Student: The target is an HTH HARE-type domain-containing protein from Actinomycetes.

Target sequence: MAERRRPGAVRDSILRAYDAQKKGSELTVAEIRDAVSADLGEDVPSSSVRSYLNINTPDKFIRTARGTYRLVRR

Starting nanobody: QVQLVESGGGLVQPGGSLRLSCAASGFTDDIYVIIWVRQAPGKGPEWIAYIVGGLAGTIDDSTKGRFTISRDNAKNTLYLQMTSLKPEDTALYYCARFNPGSGRIDYRGPGTQVTVSS

Backbone model:
């Protein structure tokens, strides 16, 4: 049985990545995945990041280009 | 070949400040993840902060608000600005390339010693 991330850990890490940036920053899935993996100290797959972003678009994020998202109302 | 060389460590009084540098060379990739890590004698490594291209963030909550990571793209140099230093910050500080796909460090610099003491 592998060590499991607490619920919401990826979500919180994604939001921390945007929180560290200037308002209106556009981040790619690759940049977010790399930042989240570094933040949590483990391999976080791109699919986990992409899933969270897509489920919350357009509610929390705006897709500004292929694979690029901006946090809404920052 | 990849090289990471740290500098700027030294002896500093509690409450003082230091700016560490990490000179990077030999990188052929256009995107890589660099982290600052510290290790005190008898303790495991602590991951402090990361930078991915222009995206920077804090990993360790105990240094949040006191340590800031930044990058000078023109000099290909990373910085760790440390303020409000405490004796507990005494450690060997090094920068390392983190591989997100493996979740591991695949190269590190030799490090620079920071000693916070009266």
């Amino acid at each position: 049985m592998a060590e499991r991330r607490r619920p919401g850990a990826v979500r919180d890490s994604i939001l921390r990545a945007y929180d560290a940036q200037k308002k209106g920053s556009e981040l790619t899935v690759a940049e977010i995945r790399d930042a989240v993996s570094a933040d949590l100290g483990e391999d976080v797959p791109s699919s986990s990041v992409r899933s969270y972003l897509n489920i919350n678009t357009p509610d929390k994020f705006i897709r500004t280009a292929r694979g690029t998202y901006r946090l809404v109302r920052r | 070949q990849v090289q990471l060389v740290e500098s700027g460590g030294g002896l500093v009084q509690p409450g003082g400040s230091l700016r560490l540098s990490c000179a990077a060379s030999g990188f052929t990739d256009d995107i890589y993840v660099i982290i600052w890590v510290r290790q005190a004698p008898g303790k495991g490594p602590e991951w402090i902060a990361y930078i991915v291209g222009g995206l920077a963030g804090t990993i360790d909550d105990s240094t949040k608000g006191r340590f800031t990571i930044s990058r000078d793209n023109a000099k290909n140099t990373l910085y760790l600005q440390m303020t409000s230093l405490k004796p507990e910050d005494t450690a060997l500080y090094y920068c390392a390339r983190f591989n997100p796909g493996s979740g591991r460090i695949d190269y590190r610099g030799p490090g620079t010693q920071v000693t916070v003491s009266s």

Tutor: Every structure and binding effect discussed here is computed rather than measured.

Student: Numbering each chain sequentially, the first mutant has I31→F and V33→W in the binder's CDR1. How does it fare?

Tutor: It scores far below the starting design, which remains our reference. Binder V33 rests against target D34, while binder I31 has no lasting contact. With both aromatics, no reliable binding pose emerges. Tryptophan may be too bulky for the valine's place, but the two changes cannot be judged separately.

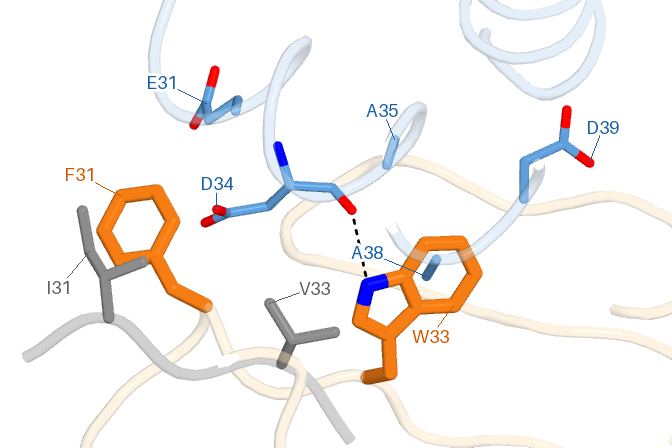
I31→F and V33→W near target E31, D34, A35, A38 and D39, with old side chains gray, new ones orange and target residues blue. The close-ups each come from a single predicted structure, whose polar contacts are dashed; only those that persist from model to model count as bonds in the text.

Student: What about G54→R in CDR2?

Tutor: This mutant is predicted to bind better and becomes the reference. The glycine only grazes target Q21, whereas arginine forms a salt bridge with target E31. A long, positive side chain seems to suit this acidic part of the surface.

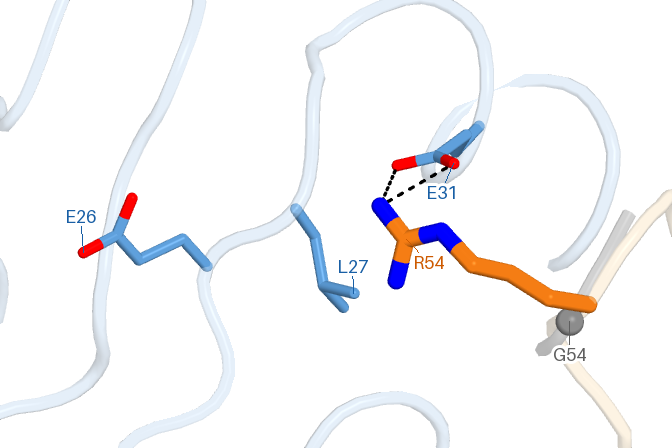
G54→R with target E26, L27 and E31.

Student: With R54 in place, what does F98→S in CDR3 do?

Tutor: It falls far below the reference. Binder F98 lies against S37 and A38 on a target helix, and the serine mutant cannot be placed with confidence. A small polar side chain probably cannot replace the ring's broad, nonpolar face.

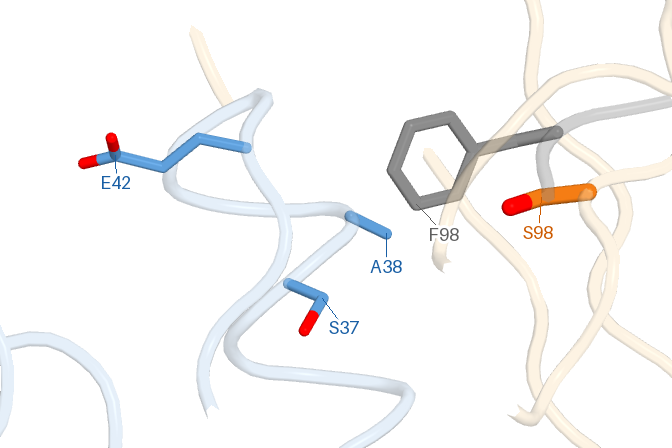
F98→S with target S37, A38 and E42.

Student: And Y50→K together with R54→Q, both in CDR2?

Tutor: The pair is predicted to bind much worse. In the reference, Y50 covers target A35 and A38, and R54 pairs with target E31. The mutant has no dependable pose. It gives up both an aromatic surface over two alanines and a positive charge beside a glutamate, and either loss could matter.

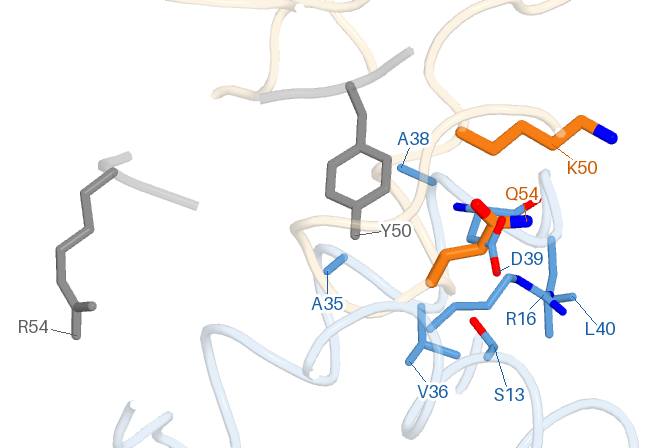
Y50→K and R54→Q, overlaid on the reference pose, with target S13, R16, A35, V36, A38, D39 and L40.

Student: How does the binder respond to I34→M in CDR1?

Tutor: It scores above the reference, so M34 is carried forward with R54. Neither isoleucine nor methionine keeps a steady hold on the target here, and the contacts do not explain the gain.

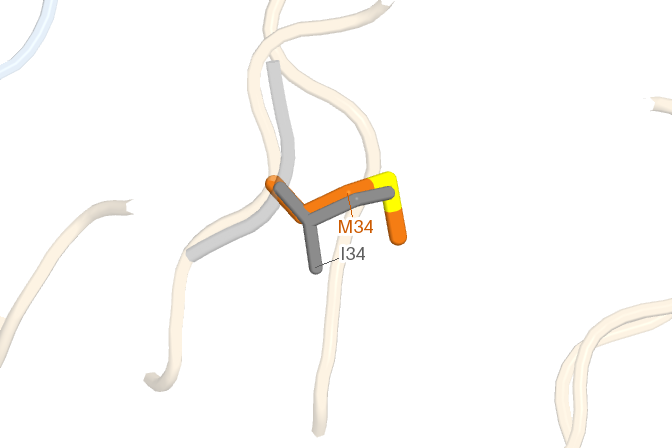
I34→M in the binder, with no target residue close enough to draw.

Student: What happens with S102→R in CDR3?

Tutor: Predicted binding is about the same, and the reference keeps its serine. S102 just brushes target D43, and arginine finds no consistent partner. Placing a positive charge near an acidic residue does not guarantee a salt bridge.

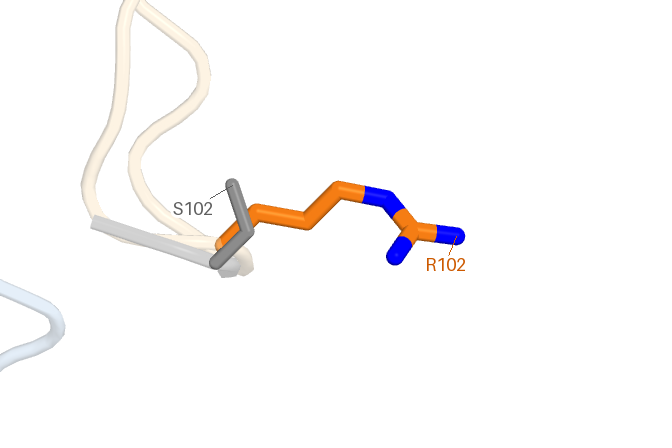
S102→R in the binder, with no target residue close enough to draw.

Student: What about its neighbor, with G103→Y?

Tutor: That mutant scores far below the reference. Binder G103 sits lightly against the target loop of G41, E42 and D43, and with tyrosine the complex has no convincing pose. The ring may crowd that loop, or CDR3 may need the backbone freedom of glycine.

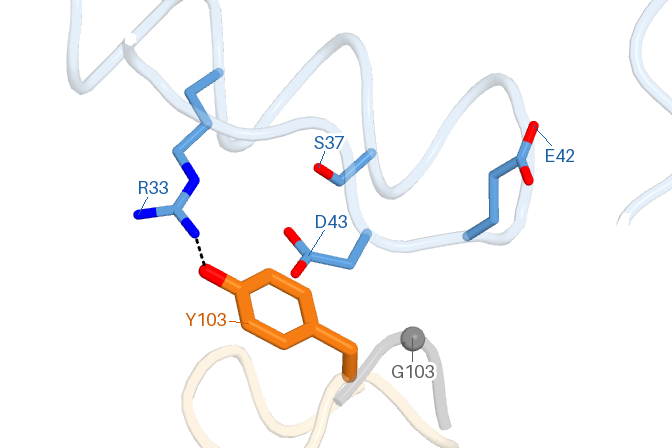
G103→Y with target R33, S37, E42 and D43.

Student: Suppose CDR3 takes both F98→I and G101→Q?

Tutor: Predicted binding is much worse. In the current reference, F98 meets target S37, A38 and G41, while G101 skims target R33 and D43. The mutant's placement is uncertain. Isoleucine is hydrophobic but lacks a flat ring, so shape may matter, although the glutamine could also be responsible.

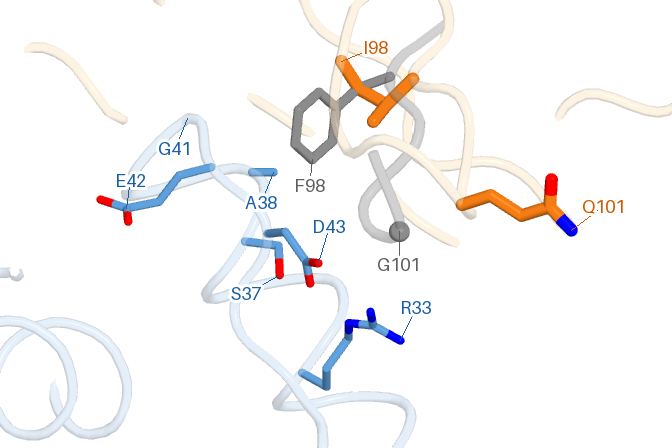
F98→I and G101→Q, overlaid on the reference pose, with target R33, S37, A38, G41, E42 and D43.

Student: How about D29→I in CDR1 combined with S102→R?

Tutor: Together they are predicted to bind better, and both join the reference. Binder position 29 has no stable target contact before or after, and R102 only grazes target D43, as serine does. Since S102→R alone makes little difference, the gain appears to need D29→I, by itself or with the arginine. The contacts do not show why.

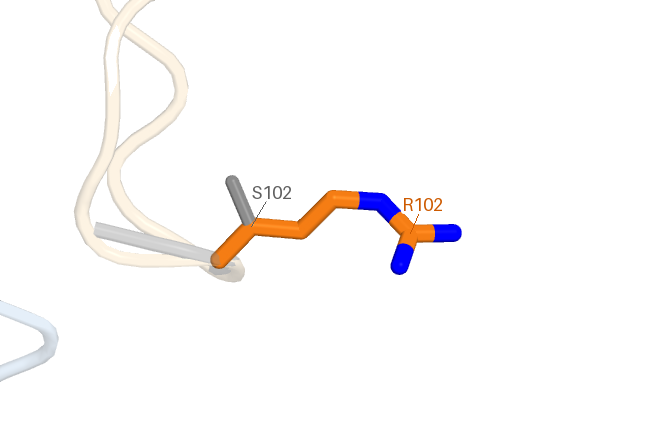
The S102→R change of this pair, with no target residue close enough to draw.

Student: What comes of V33→T in CDR1 with P100→H in CDR3?

Tutor: This mutant lands far below the new reference. Binder V33 presses on target D34, but threonine makes only glancing contact with target D34 and A38. Binder P100 lies against target R33 and D34, and histidine keeps only D34. Both changes seem to loosen the fit on this helix, so neither can take the blame alone.

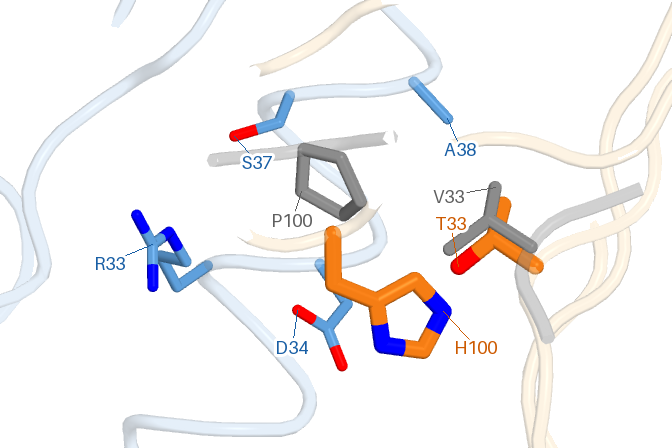
V33→T and P100→H with target R33, D34, S37 and A38.

Student: And P100→G on its own?

Tutor: It too is predicted to bind far worse. Proline's packing against target R33 and D34 disappears, leaving glycine with a faint touch on target D43. Proline supplies a compact nonpolar ring and restrains the backbone, and both properties may help hold CDR3 against the helix.

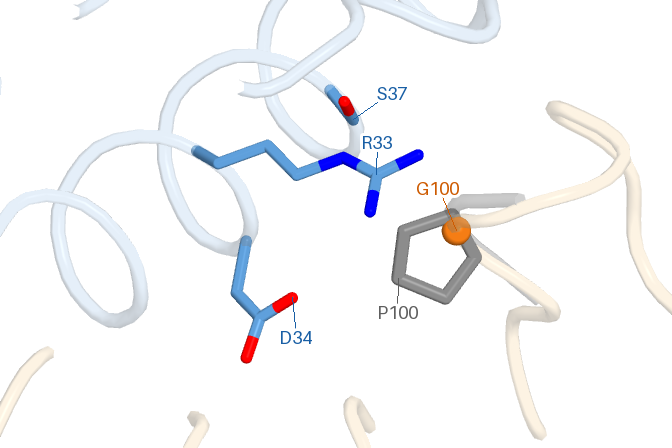
P100→G with target R33, D34 and S37.

Student: What do R54→E and F98→Y do together?

Tutor: They put the binder far below the reference, with no trustworthy pose. In this reference, R54 hydrogen-bonds to the backbone of target E26 as well as pairing with target E31. Glutamate cannot donate that bond and would probably repel E31. Tyrosine adds a hydroxyl where F98 fits against target S37, A38 and G41, but its own effect is not isolated.

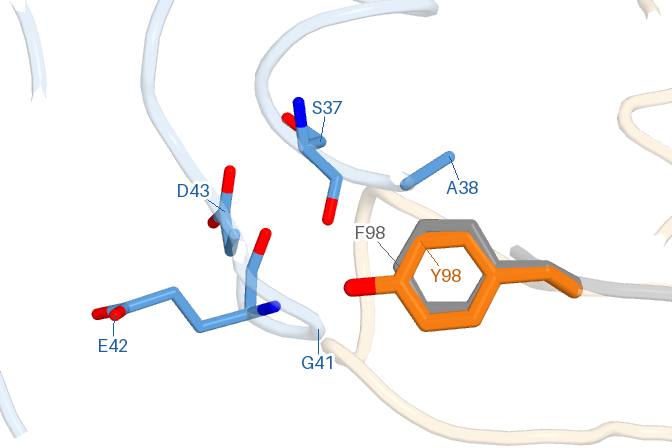
The F98→Y change of this pair, overlaid on the reference pose, with target S37, A38, G41, E42 and D43.

Student: How does R54→Y compare?

Tutor: It is predicted to bind worse. Tyrosine loses both the bond to the target's E26 backbone and the salt bridge with E31, and merely brushes target Q21. Size alone does not appear to replace a flexible chain with a positive tip.

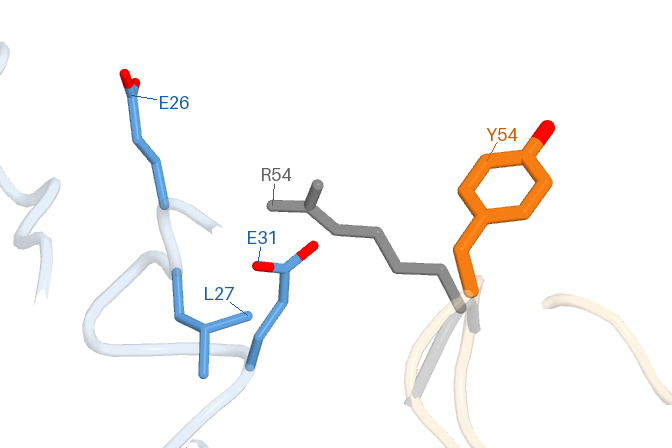
R54→Y with target E26, L27 and E31.

Student: And V52→L with R54→A in CDR2?

Tutor: That combination scores far below the reference and cannot be positioned reliably. Binder V52 sits against target D34, where leucine might be too long, and alanine cannot reproduce the arginine's bonds to target E26 and E31. Either change, or both, could account for the drop.

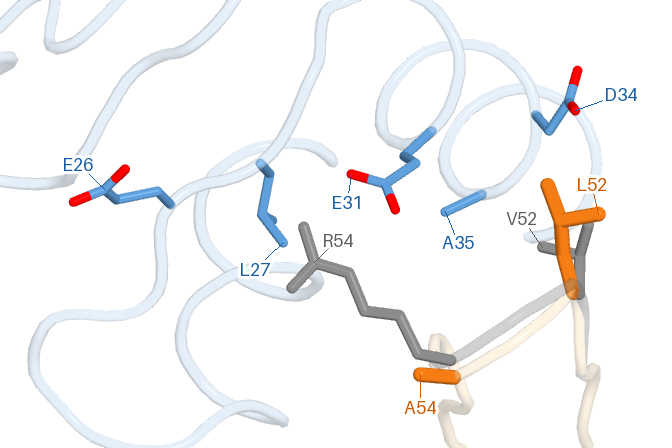
V52→L and R54→A, overlaid on the reference pose, with target E26, L27, E31, D34 and A35.

Student: Back in CDR3, what about R102→N with G103→R?

Tutor: Much worse binding is predicted. N102 loses the light touch on target D43, while R103 packs against target E42, which glycine only skims. Elsewhere, binder P100 gains target S37 but loses target R33, binder V33 leaves target D34, and binder F98 leaves target S37. The pair seems to disturb the seating on the helix in exchange for a contact on the loop.

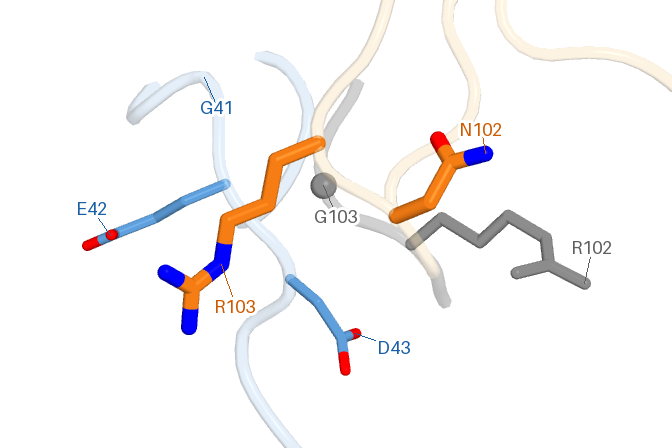
R102→N and G103→R with target G41, E42 and D43.

Student: What does G103→D do alone?

Tutor: It scores below the reference. Where glycine hardly meets the loop, aspartate packs against target E42 and D43 and hydrogen-bonds to the D43 backbone. Binder I59 also gains target A38, and P100 gains target S37. However, F98 loses target G41 and P100 loses target D34. That rearrangement, or a negative charge beside two acids, may outweigh the new contacts.

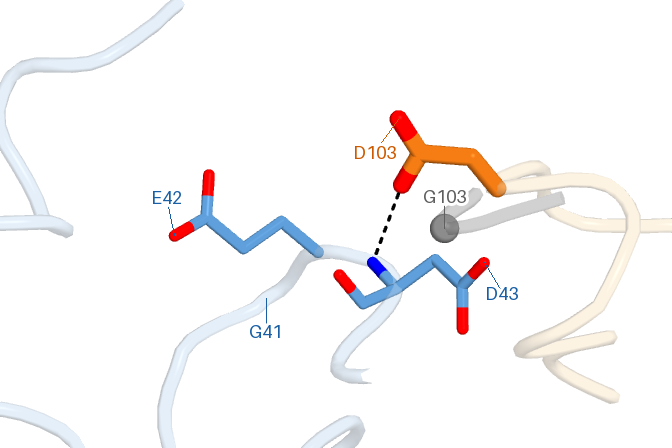
G103→D with target G41, E42 and D43.

Student: How does R54→K fare in CDR2?

Tutor: It scores about level with the reference, so arginine stays. Lysine keeps the hydrogen bond to the backbone of target E26 without the salt bridge to target E31. This suggests that the particular bridge is dispensable, provided a long, positive hydrogen-bond donor remains.

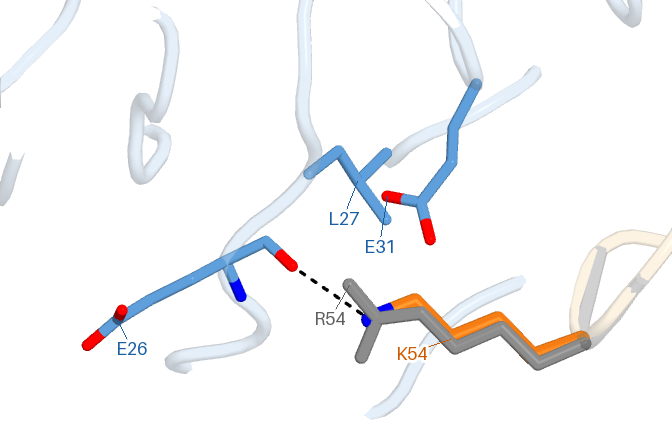
R54→K with target E26, L27 and E31.

Student: And G103→N in CDR3?

Tutor: This mutant is predicted to bind worse. Like aspartate, asparagine replaces glycine's light touch with packing on target E42 and D43 and a bond to the D43 backbone. Binder F98 trades target G41 for E42, and binder P100 trades target D34 for S37. Because asparagine is neutral, charge repulsion cannot explain both results. More likely, a side chain here shifts CDR3 from its preferred fit.

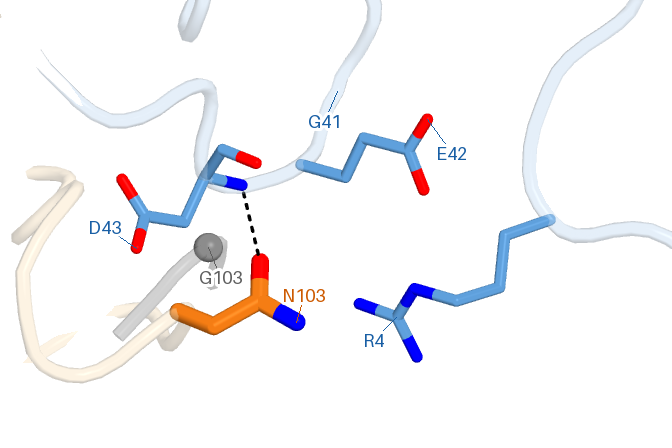
G103→N with target R4, G41, E42 and D43.

Student: Which design ranks highest overall?

Tutor: The one carrying D29→I, I34→M, G54→R and S102→R. It is predicted to bind far better than the start, with moderate confidence in the modelled interface.

Final sequence: QVQLVESGGGLVQPGGSLRLSCAASGFTIDIYVMIWVRQAPGKGPEWIAYIVGRLAGTIDDSTKGRFTISRDNAKNTLYLQMTSLKPEDTALYYCARFNPGRGRIDYRGPGTQVTVSS

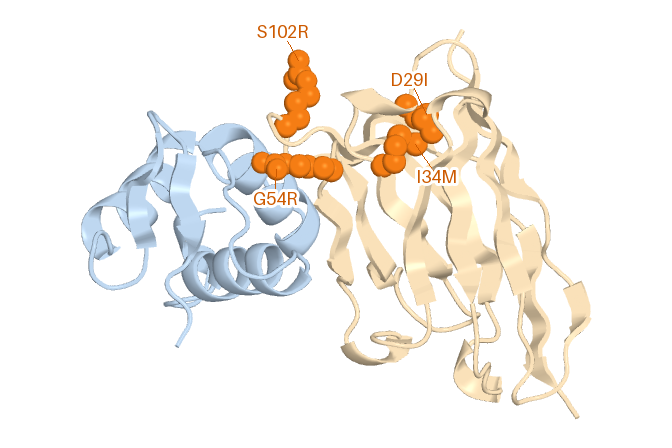
The whole final complex, with the target pale blue, the binder pale orange and side chains that differ from the start as orange spheres.

Student: So what does this target want from a binder?

Tutor: The predictions favor close, largely nonpolar packing along the target helix from E31 to D39. Compact binder residues V33, V52 and P100 gather around target D34, while the aromatic Y50 and F98 cover target A35, S37, A38 and D39 between them. Binder W47 on target G41, L55 on target Q21, L27 and E31, and I59 on target D39 complete the interface, though no mutant probes those three.

At binder position 54, they favor arginine or lysine, facing target E26 and E31. At 103, glycine outranks every replacement tried. Binder M34, and I29 alongside R102, also help predicted binding for reasons the contacts leave open.

They argue against losing the positive side chain at 54, stripping the rings from F98 or P100, and adding contacts at the target's G41 to D43 loop at the expense of the existing fit on the helix.